# Minibinder substitutions at the surface of a YdhG-like protein

The target was a bacterial YdhG-like domain-containing protein, or possibly one domain of it. Its binding site combined aromatic and aliphatic side chains with loop backbone and several basic residues.

Target sequence: MLRNANSKSNDVLPGGVDEYIEKCPKDVQVRLTDIRIAIQAAAPGSTETVSYFQMPGYFYEGYDYNGMFAWFSFKKPHVRLHVRPPVLEDNKEDLGGYASTKAIVSFPVDRAIPKILVKKLVKASIKAMKQKNESA

Starting binder, 74 residues: MDFEEILKLLKLKFLQIEHADDLEQLYFIYEIFMDFPADNKGNKEIKKYLKEFKKIFKKLFKKFKKKEEKKEKE

Backbone model:
């Protein structure tokens, strides 16, 4: 067989959400899986993809930013939920001590994922997406 | 992730910002991109991509800001 050279350096972008998670450390995989499950519970029937931002993202119909409402990612030492502005600003008192920006809230890998909060933010992001699309 | 992988990801993010449709999407993409380069700030080629990305951001910000100002006057 001719293909034994350097398979670790074959840098293929994730083929899907499963592969994105599998490339992370084991403790991170647990946290990302918890976020994934919480998003799917808050957004039943949505589709996941890595293609648009090279990280797991969720949509119902539109494959572009305007049709997407939730993403997750790993940035050591945090796992992160991404939602559409102004969702995090509008729900700031619910974020407690979690670090956040306009679009990203960060959860330490060494603590349990606040699944109820994740679901709330995802539902708010879906609503924000629909309201913006209706106003366009 | 090695350096060539980082460059591929940066190029993909350039394509995304160039196709942003409004200020919300522009800011969202900017946050993702600026977060990524923080891991490799000392690298000269990464610094070059950061400069080019910021130029594109500023150009599109001006474009979308004018577009919003025109829409508000209507």
């Amino acid at each position: 067989m001719l293909r034994n050279a350097n398979s670790k350096s074959n840098d293929v972008l994730p083929g899907g959400v499963d592969e994105y998670i599998e490339k992370c450390p084991k403790d991170v995989q647990v946290r990302l899986t918890d976020i994934r499950i919480a998003i799917q519970a808050a957004a039943p029937g949505s589709t996941e993809t890595v293609s648009y931002f090279q990280m797991p993202g969720y949509f119902y119909e539109g494959y572009d930013y305007n049709g997407m409402f939730a993403w997750f990612s790993f940035k050591k030492p945090h796992v992160r939920l991404h939602v559409r502005p102004p969702v995090l600003e509008d729900n700031k008192e619910d974020l407690g001590g979690y670090a956040s920006t306009k679009a990203i809230v960060s959860f330490p890998v060494d603590r349990a994922i606040p699944k109820i909060l994740v679901k709330k933010l995802v539902k708010a992001s879906i609503k924000a997406m629909k309201q913006k699309n209706e106003s366009a | 992730m090695d350096f060539e992988e980082i460059l591929k990801l940066l190029k993909l993010k350039f394509l995304q910002i160039e196709h942003a449709d409004d200020l919300e999407q522009l800011y969202f993409i900017y946050e993702i991109f600026m977060d990524f380069p923080a891991d490799n700030k000392g690298n000269k080629e990464i610094k070059k991509y950061l400069k080019e990305f910021k130029k594109i951001f500023k150009k599109l910000f001006k474009k979308f800001k004018k577009k919003e100002e025109k829409k508000e006057k209507e």

The binder's first helix lay against the target's Tyr52–Gln54 loop, while its second reached target Tyr65, Trp71, Lys75, Arg80 and the Thr101–Ala103 loop. All structures and binding effects were computed, and none was tested experimentally. Each step modified the best design so far, called the parent.

## The second helix and its polar contacts

Step 1 combined Leu10 to Ser, Glu31 to Asp and Asp35 to Ser, which weakened predicted affinity. In the parent, Glu31 hydrogen-bonded to the target's Thr101–Ala103 loop, Asp35 formed salt bridges with target Lys75 and Arg80, and Leu10 made no consistent contact. The variant could not be placed reliably, so the cause remained open. The parent was retained.

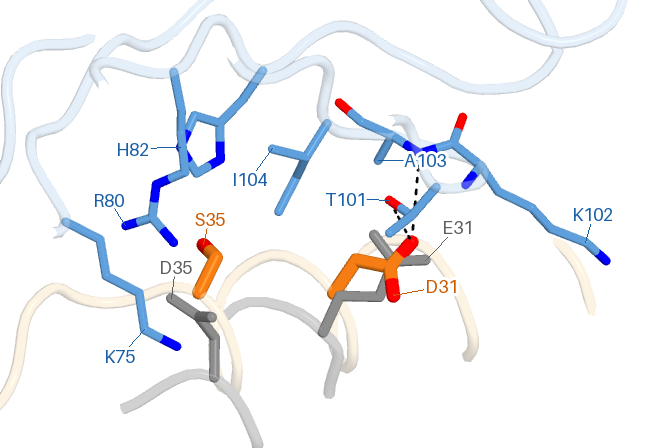
Glu31 to Asp and Asp35 to Ser near target Lys75, Arg80 and Thr101–Ile104, with old side chains gray, new ones orange and target residues blue. These views use one predicted model apiece and draw its polar contacts as dashes; some don't hold up in repeat predictions, and the text doesn't count them.

In step 2, Leu9 to Met, Glu24 to Asn and Glu31 to Asp together ranked above the parent for predicted binding. The binder shifted position. The shorter Asp31 kept hydrogen bonds to target Thr101 and the Ala103 backbone, and packed against Ala103 and Ile104. Asn24 retained contact with target Pro85 but gave up Glu24's salt bridges, while binder Asp21 gained one with target Lys132. Met9 only grazed the target. No single substitution could be credited, and all three were carried forward.

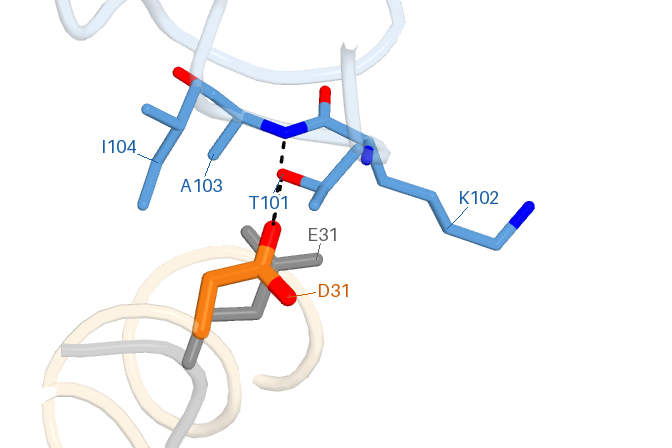
Glu31 to Asp beside target Thr101, Lys102, Ala103 and Ile104.

Step 3, Phe28 to Tyr with Ile32 to Leu, gave a binder predicted to be much looser than the parent. Phe28 had rested against target Tyr65, Trp71, Pro85 and Ala103, and Ile32 against target Phe53 and Met55. No dependable complex emerged. The added hydroxyl or altered branching may have disturbed this hydrophobic patch, and the pair was discarded.

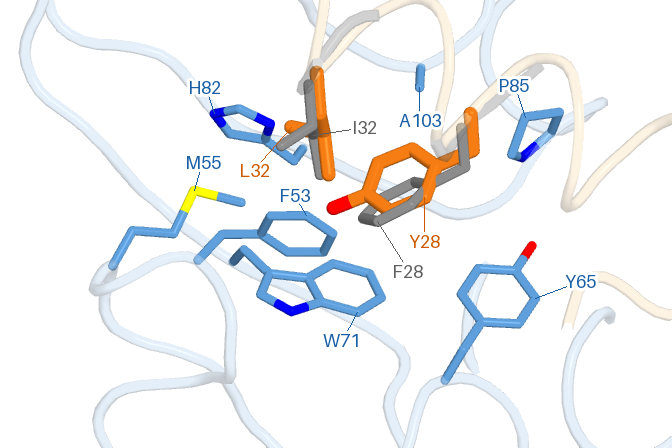
Phe28 to Tyr and Ile32 to Leu, overlaid on the parent's pose near target Phe53, Met55, Tyr65 and Trp71.

Step 4 introduced Lys13 to Glu, Asp31 to Lys and Asp35 to Ser, with a large predicted loss in complex formation. Lys13 had contacted target Phe53, and Asp35 had paired with target Lys75 and Arg80. The variant's placement was uncertain. Lysine cannot accept hydrogen bonds as Asp31 could from the target loop, a plausible but unisolated cause. The parent stayed.

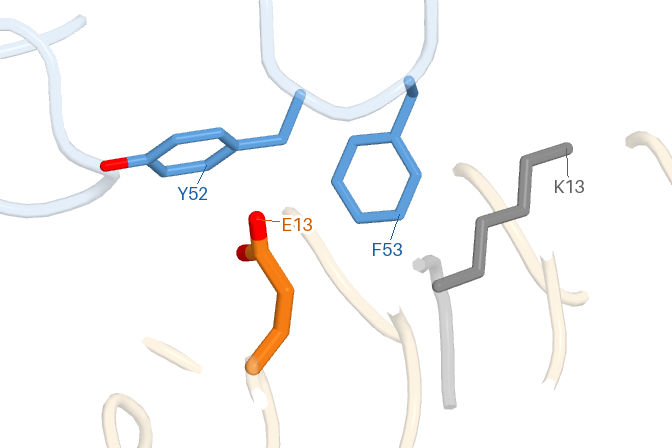
Lys13 to Glu, overlaid on the parent's pose beside target Tyr52 and Phe53.

## The aromatic surface and neighboring loops

In step 5, Lys13 to Ala with Gln25 to His appeared favorable to modeled binding. Both positions kept their partners, target Phe53 and Tyr65 respectively. Binder Leu12 gained contact with target Phe53, and binder Phe28 with target Tyr52. A smaller residue at 13 and a ring at 25 may have fitted these aromatics more closely. This variant became the parent.

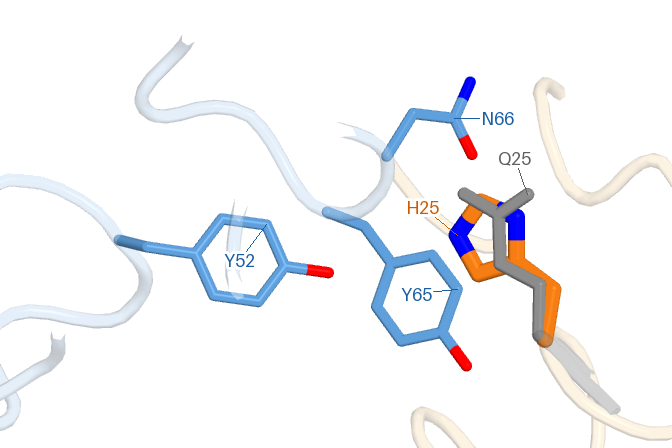
Gln25 to His near target Tyr52, Tyr65 and Asn66.

The predicted outcome of step 6, Leu12 to Met, Asn24 to Phe and Phe28 to Tyr, was a loss relative to the parent. Met12 still touched target Phe53, and Phe24 extended from target Pro85 to Pro86. Tyr28 preserved the ring's packing and added a hydrogen bond to target His82. These contacts did not explain the decline, although burying a hydroxyl can cost more than its hydrogen bond returns. None was kept.

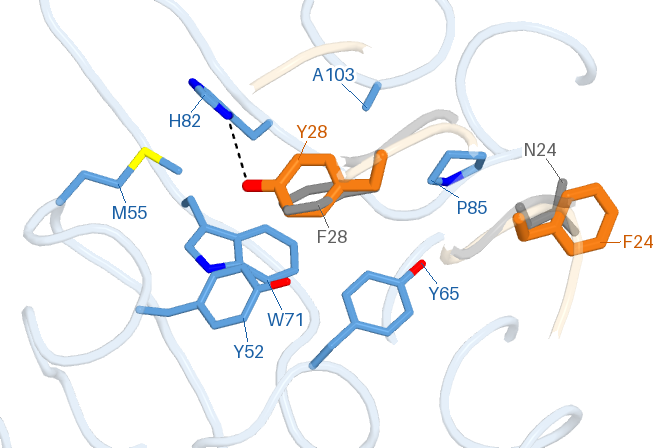
Phe28 to Tyr and Asn24 to Phe near target Tyr65, Trp71, His82 and Pro85.

Step 7, Asp31 to Arg alone, sharply weakened predicted affinity. Asp31 had hydrogen-bonded to target Thr101 and the backbone of Lys102 and Ala103, whereas the variant found no reliable binding position. Backbone amides suit a carboxylate, and a long, positive side chain probably could not replace it, consistent with step 4. Asp31 was retained.

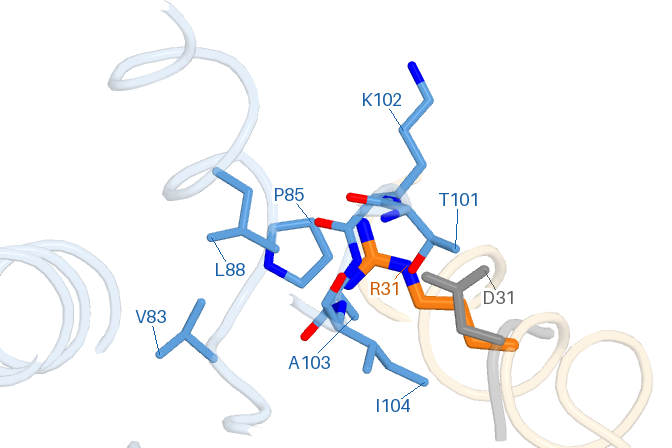
Asp31 to Arg, overlaid on the parent's pose beside target Pro85 and Thr101–Ile104.

In step 8, the Ala20 to Thr variant outranked the parent for predicted binding. Neither residue, in the loop between the binder's first two helices, consistently touched the target. Binder Ile29 gained contact with target Phe53, suggesting an indirect adjustment of the helices, but the mechanism was unclear. Thr20 was carried forward.

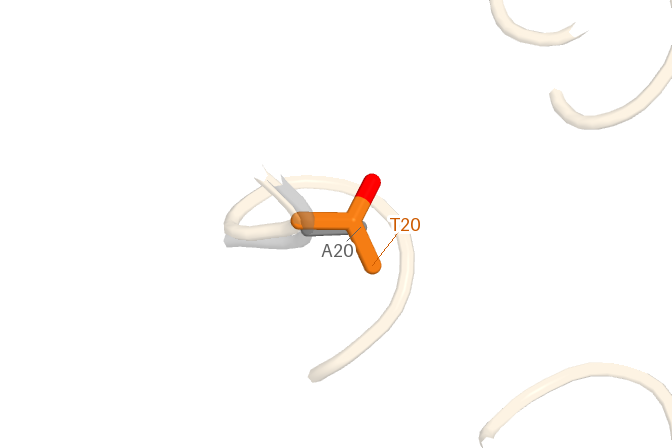
Ala20 to Thr, with no target residue close enough to be drawn.

Step 9 combined Lys8 to Leu, Phe28 to Val and Ile32 to Leu, and predicted binding was far looser. Val28 kept target Tyr65 and Pro85 but no longer reached Tyr52, Trp71 or Ala103, and binder Asp31 lost part of its hold on the target loop. Leu8 only brushed target Gln54, while Leu32 kept its partners and added target Tyr52. Removal of the ring was a likely contributor, although Leu32 had also featured in step 3. The variant was discarded.

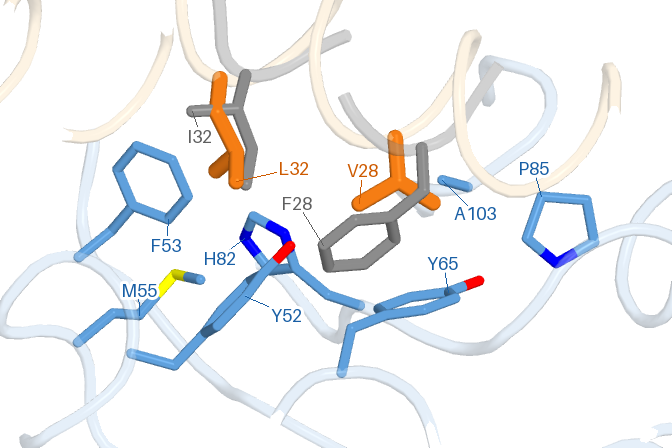
Phe28 to Val and Ile32 to Leu near target Tyr52, Phe53, Met55, Tyr65 and Pro85.

Step 10, comprising Gln16 to Glu, Asp31 to Glu and Glu74 to Gln, made little difference to predicted complex formation. Glu31 preserved the hydrogen bonds to the target's Thr101–Ala103 loop, suggesting that either acid could serve. Glu16 exchanged contact with target Phe53 for packing and a hydrogen bond with Tyr52. The binder's terminal residue 74 remained outside the interface. The parent was unchanged.

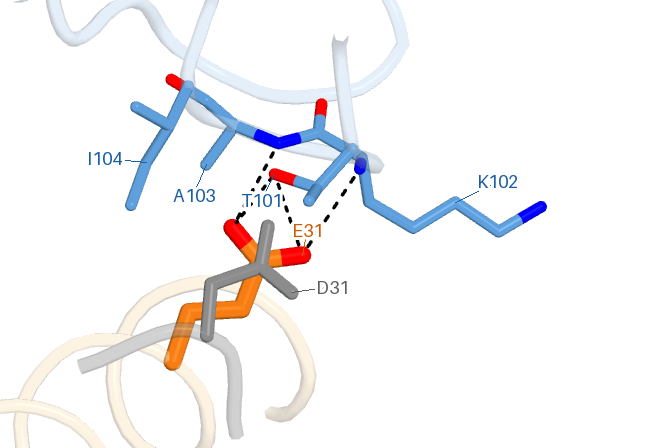
Asp31 to Glu beside target Thr101, Lys102, Ala103 and Ile104.

In step 11, Tyr27 to Leu with Phe36 to Ile seemed inconsequential for modeled binding. Leu27 kept contact with target Lys102 but lost Pro85, and binder Ile32 lost target Met55. Neither residue at 36 engaged the target steadily. The lost contacts were apparently dispensable here, but the substitutions were not adopted.

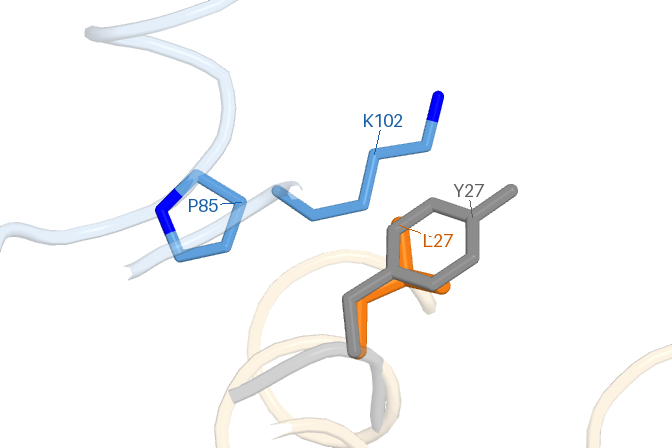
Tyr27 to Leu beside target Pro85 and Lys102.

## The Tyr52–Met55 loop and the supporting helices

For step 12, Leu12 to Phe, Asp35 to Ser and Glu74 to Gln, the predicted outcome was a gain over the parent. Phe12 contacted target Tyr52 as well as Phe53, and binder Gln16 also reached Tyr52. Ser35 replaced the salt bridges to target Lys75 and Arg80 with a hydrogen bond to Arg80, while Gln74 made no lasting contact. Broader aromatic packing may have driven the gain, though it was not isolated. Ser35, present in two earlier losses, was evidently acceptable in this setting. All three were carried forward.

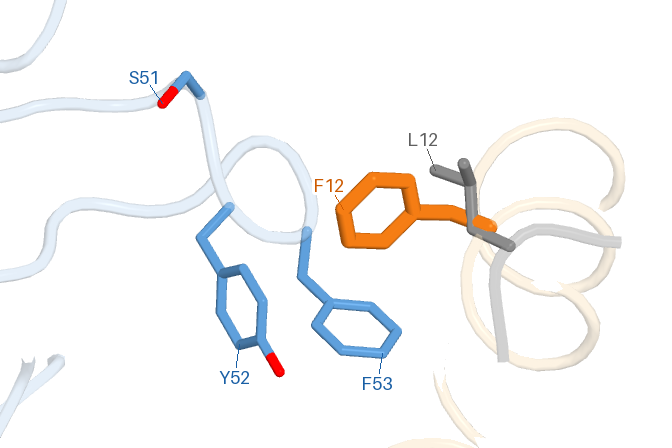
Leu12 to Phe beside target Ser51, Tyr52 and Phe53.

Step 13, Ile32 to Val with Phe61 to Lys, left predicted affinity about the same. The smaller valine, branched like isoleucine, still packed against target Phe53 and Met55. Position 61, in the binder's third helix, had no steady target contact before or after. The parent was kept.

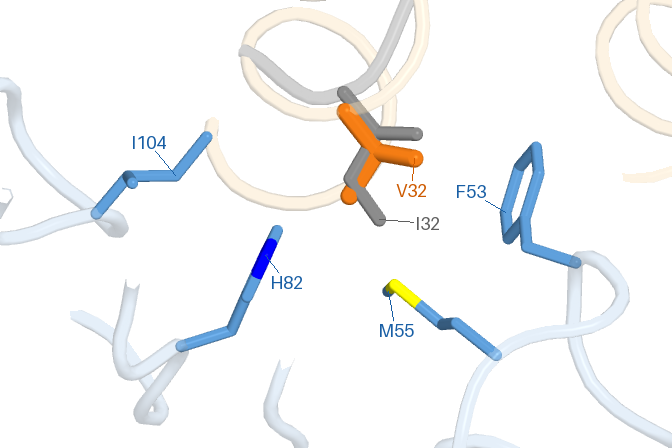
Ile32 to Val near target Phe53, Met55, His82 and Ile104.

In step 14, Phe28 to Pro with Asp31 to Glu ranked far below the parent for predicted binding. No credible complex was obtained. Because Glu31 had been tolerated in step 10, proline was the likelier cause: it removed the ring that met target Tyr65, Trp71, Pro85 and Ala103, and probably distorted the binder's second helix. Both were discarded.

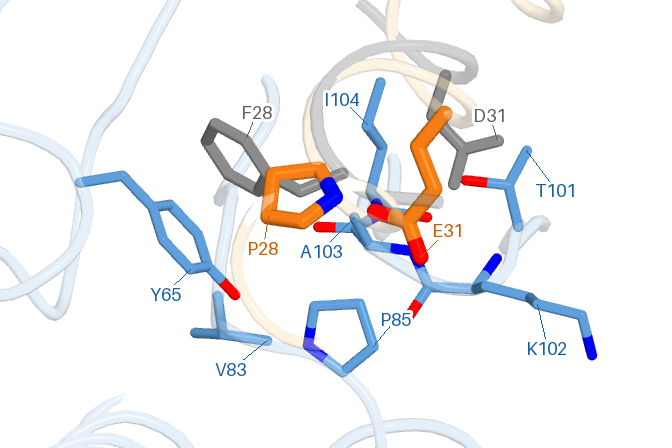
Phe28 to Pro and Asp31 to Glu, overlaid on the parent's pose near target Tyr65, Pro85 and Thr101–Ile104.

Step 15, Ile17 to Ala alone, was predicted to loosen binding greatly. Neither residue made steady target contact, yet the interface rearranged. Binder Lys8, Gln16 and Asp21 lost their contacts with target Gln54, Phe53 and Lys132 respectively, and new contacts from binder Asp22 and His25 did not compensate. Ile17 may have braced the first helix within the binder's fold, and it was retained.

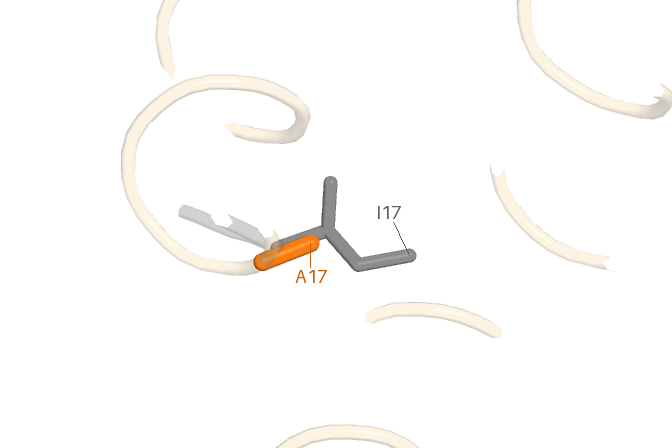
Ile17 to Ala, with no target residue close enough to be drawn.

In step 16, Ile32 to Phe produced a predicted loss in complex formation. The ring touched target Phe53 and Met55 just as isoleucine had, so the contacts alone offered no explanation. Given the tolerance for valine, the space may have suited a compact side chain better. Ile32 stayed.

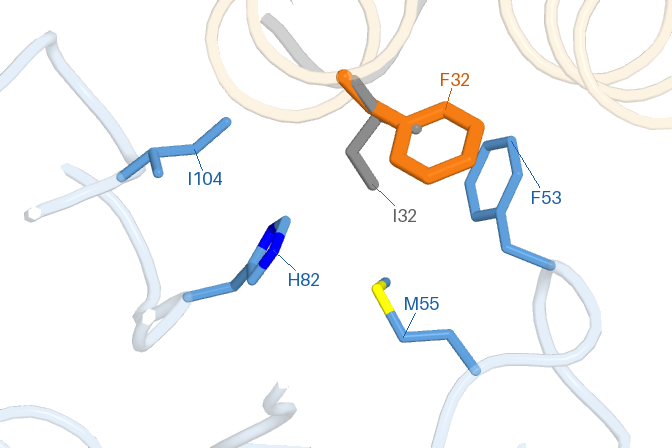
Ile32 to Phe near target Phe53, Met55, His82 and Ile104.

Step 17 combined Leu10 to Ser, Gln16 to Glu and Ile32 to Val, and seemed neutral for modeled binding. Ser10, like Leu10, lay outside the interface. Glu16 again hydrogen-bonded to target Tyr52 while losing Phe53, and Val32 kept target Phe53 and Met55. Binder Phe28 gained contact with target His82 and Val83 without a net benefit. The parent was retained.

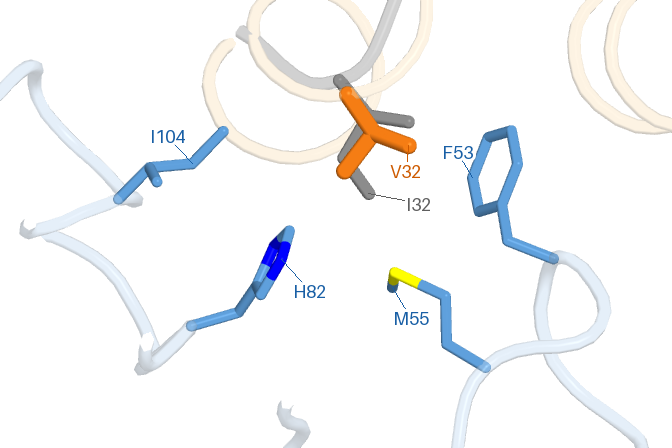
Ile32 to Val beside target Phe53, Met55, His82 and Ile104.

## The complete interface

The best design was the step 12 variant, which accumulated the substitutions from steps 2, 5, 8 and 12. It ranked far above the start for predicted binding, and its interface was modeled with confidence.

Final sequence: MDFEEILKMLKFAFLQIEHTDDLNHLYFIYDIFMSFPADNKGNKEIKKYLKEFKKIFKKLFKKFKKKEEKKEKQ

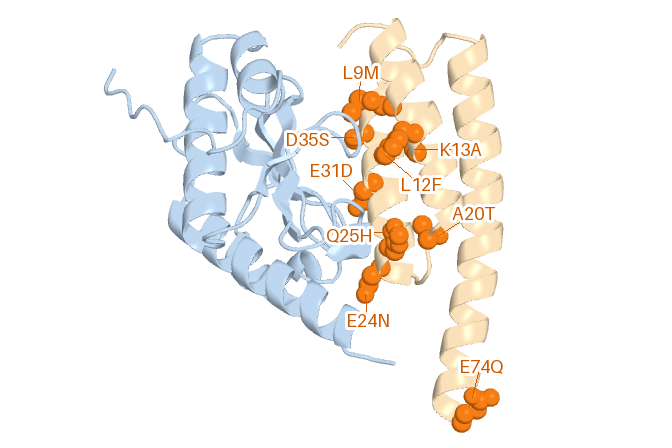
The final complex, with the target pale blue, the binder pale orange and side chains differing from the start shown as orange spheres.

The predictions favored a hydrophobic center on the binder's second helix: phenylalanine at 28 against target Tyr65, Trp71, Pro85 and Ala103, and isoleucine or valine at 32 against target Phe53 and Met55. Beside it, binder position 31 needed aspartate or glutamate to hydrogen-bond with the target's Thr101–Ala103 loop.

Binder Phe12, Ala13 and His25 covered target Tyr52, Phe53 and Tyr65, although each arrived with other substitutions. Away from the target, the predictions favored Ile17 and Thr20, probably for structural support. Binder Asp21 and Asp22 paired with target Lys132, whereas the original salt bridges at binder positions 24 and 35 were dispensable.

The predictions argued against a positive charge at binder position 31, phenylalanine at 32 and alanine at 17. Variants carrying tyrosine, valine or proline at 28, or leucine at 32, also fared worse, though none of these was tested alone.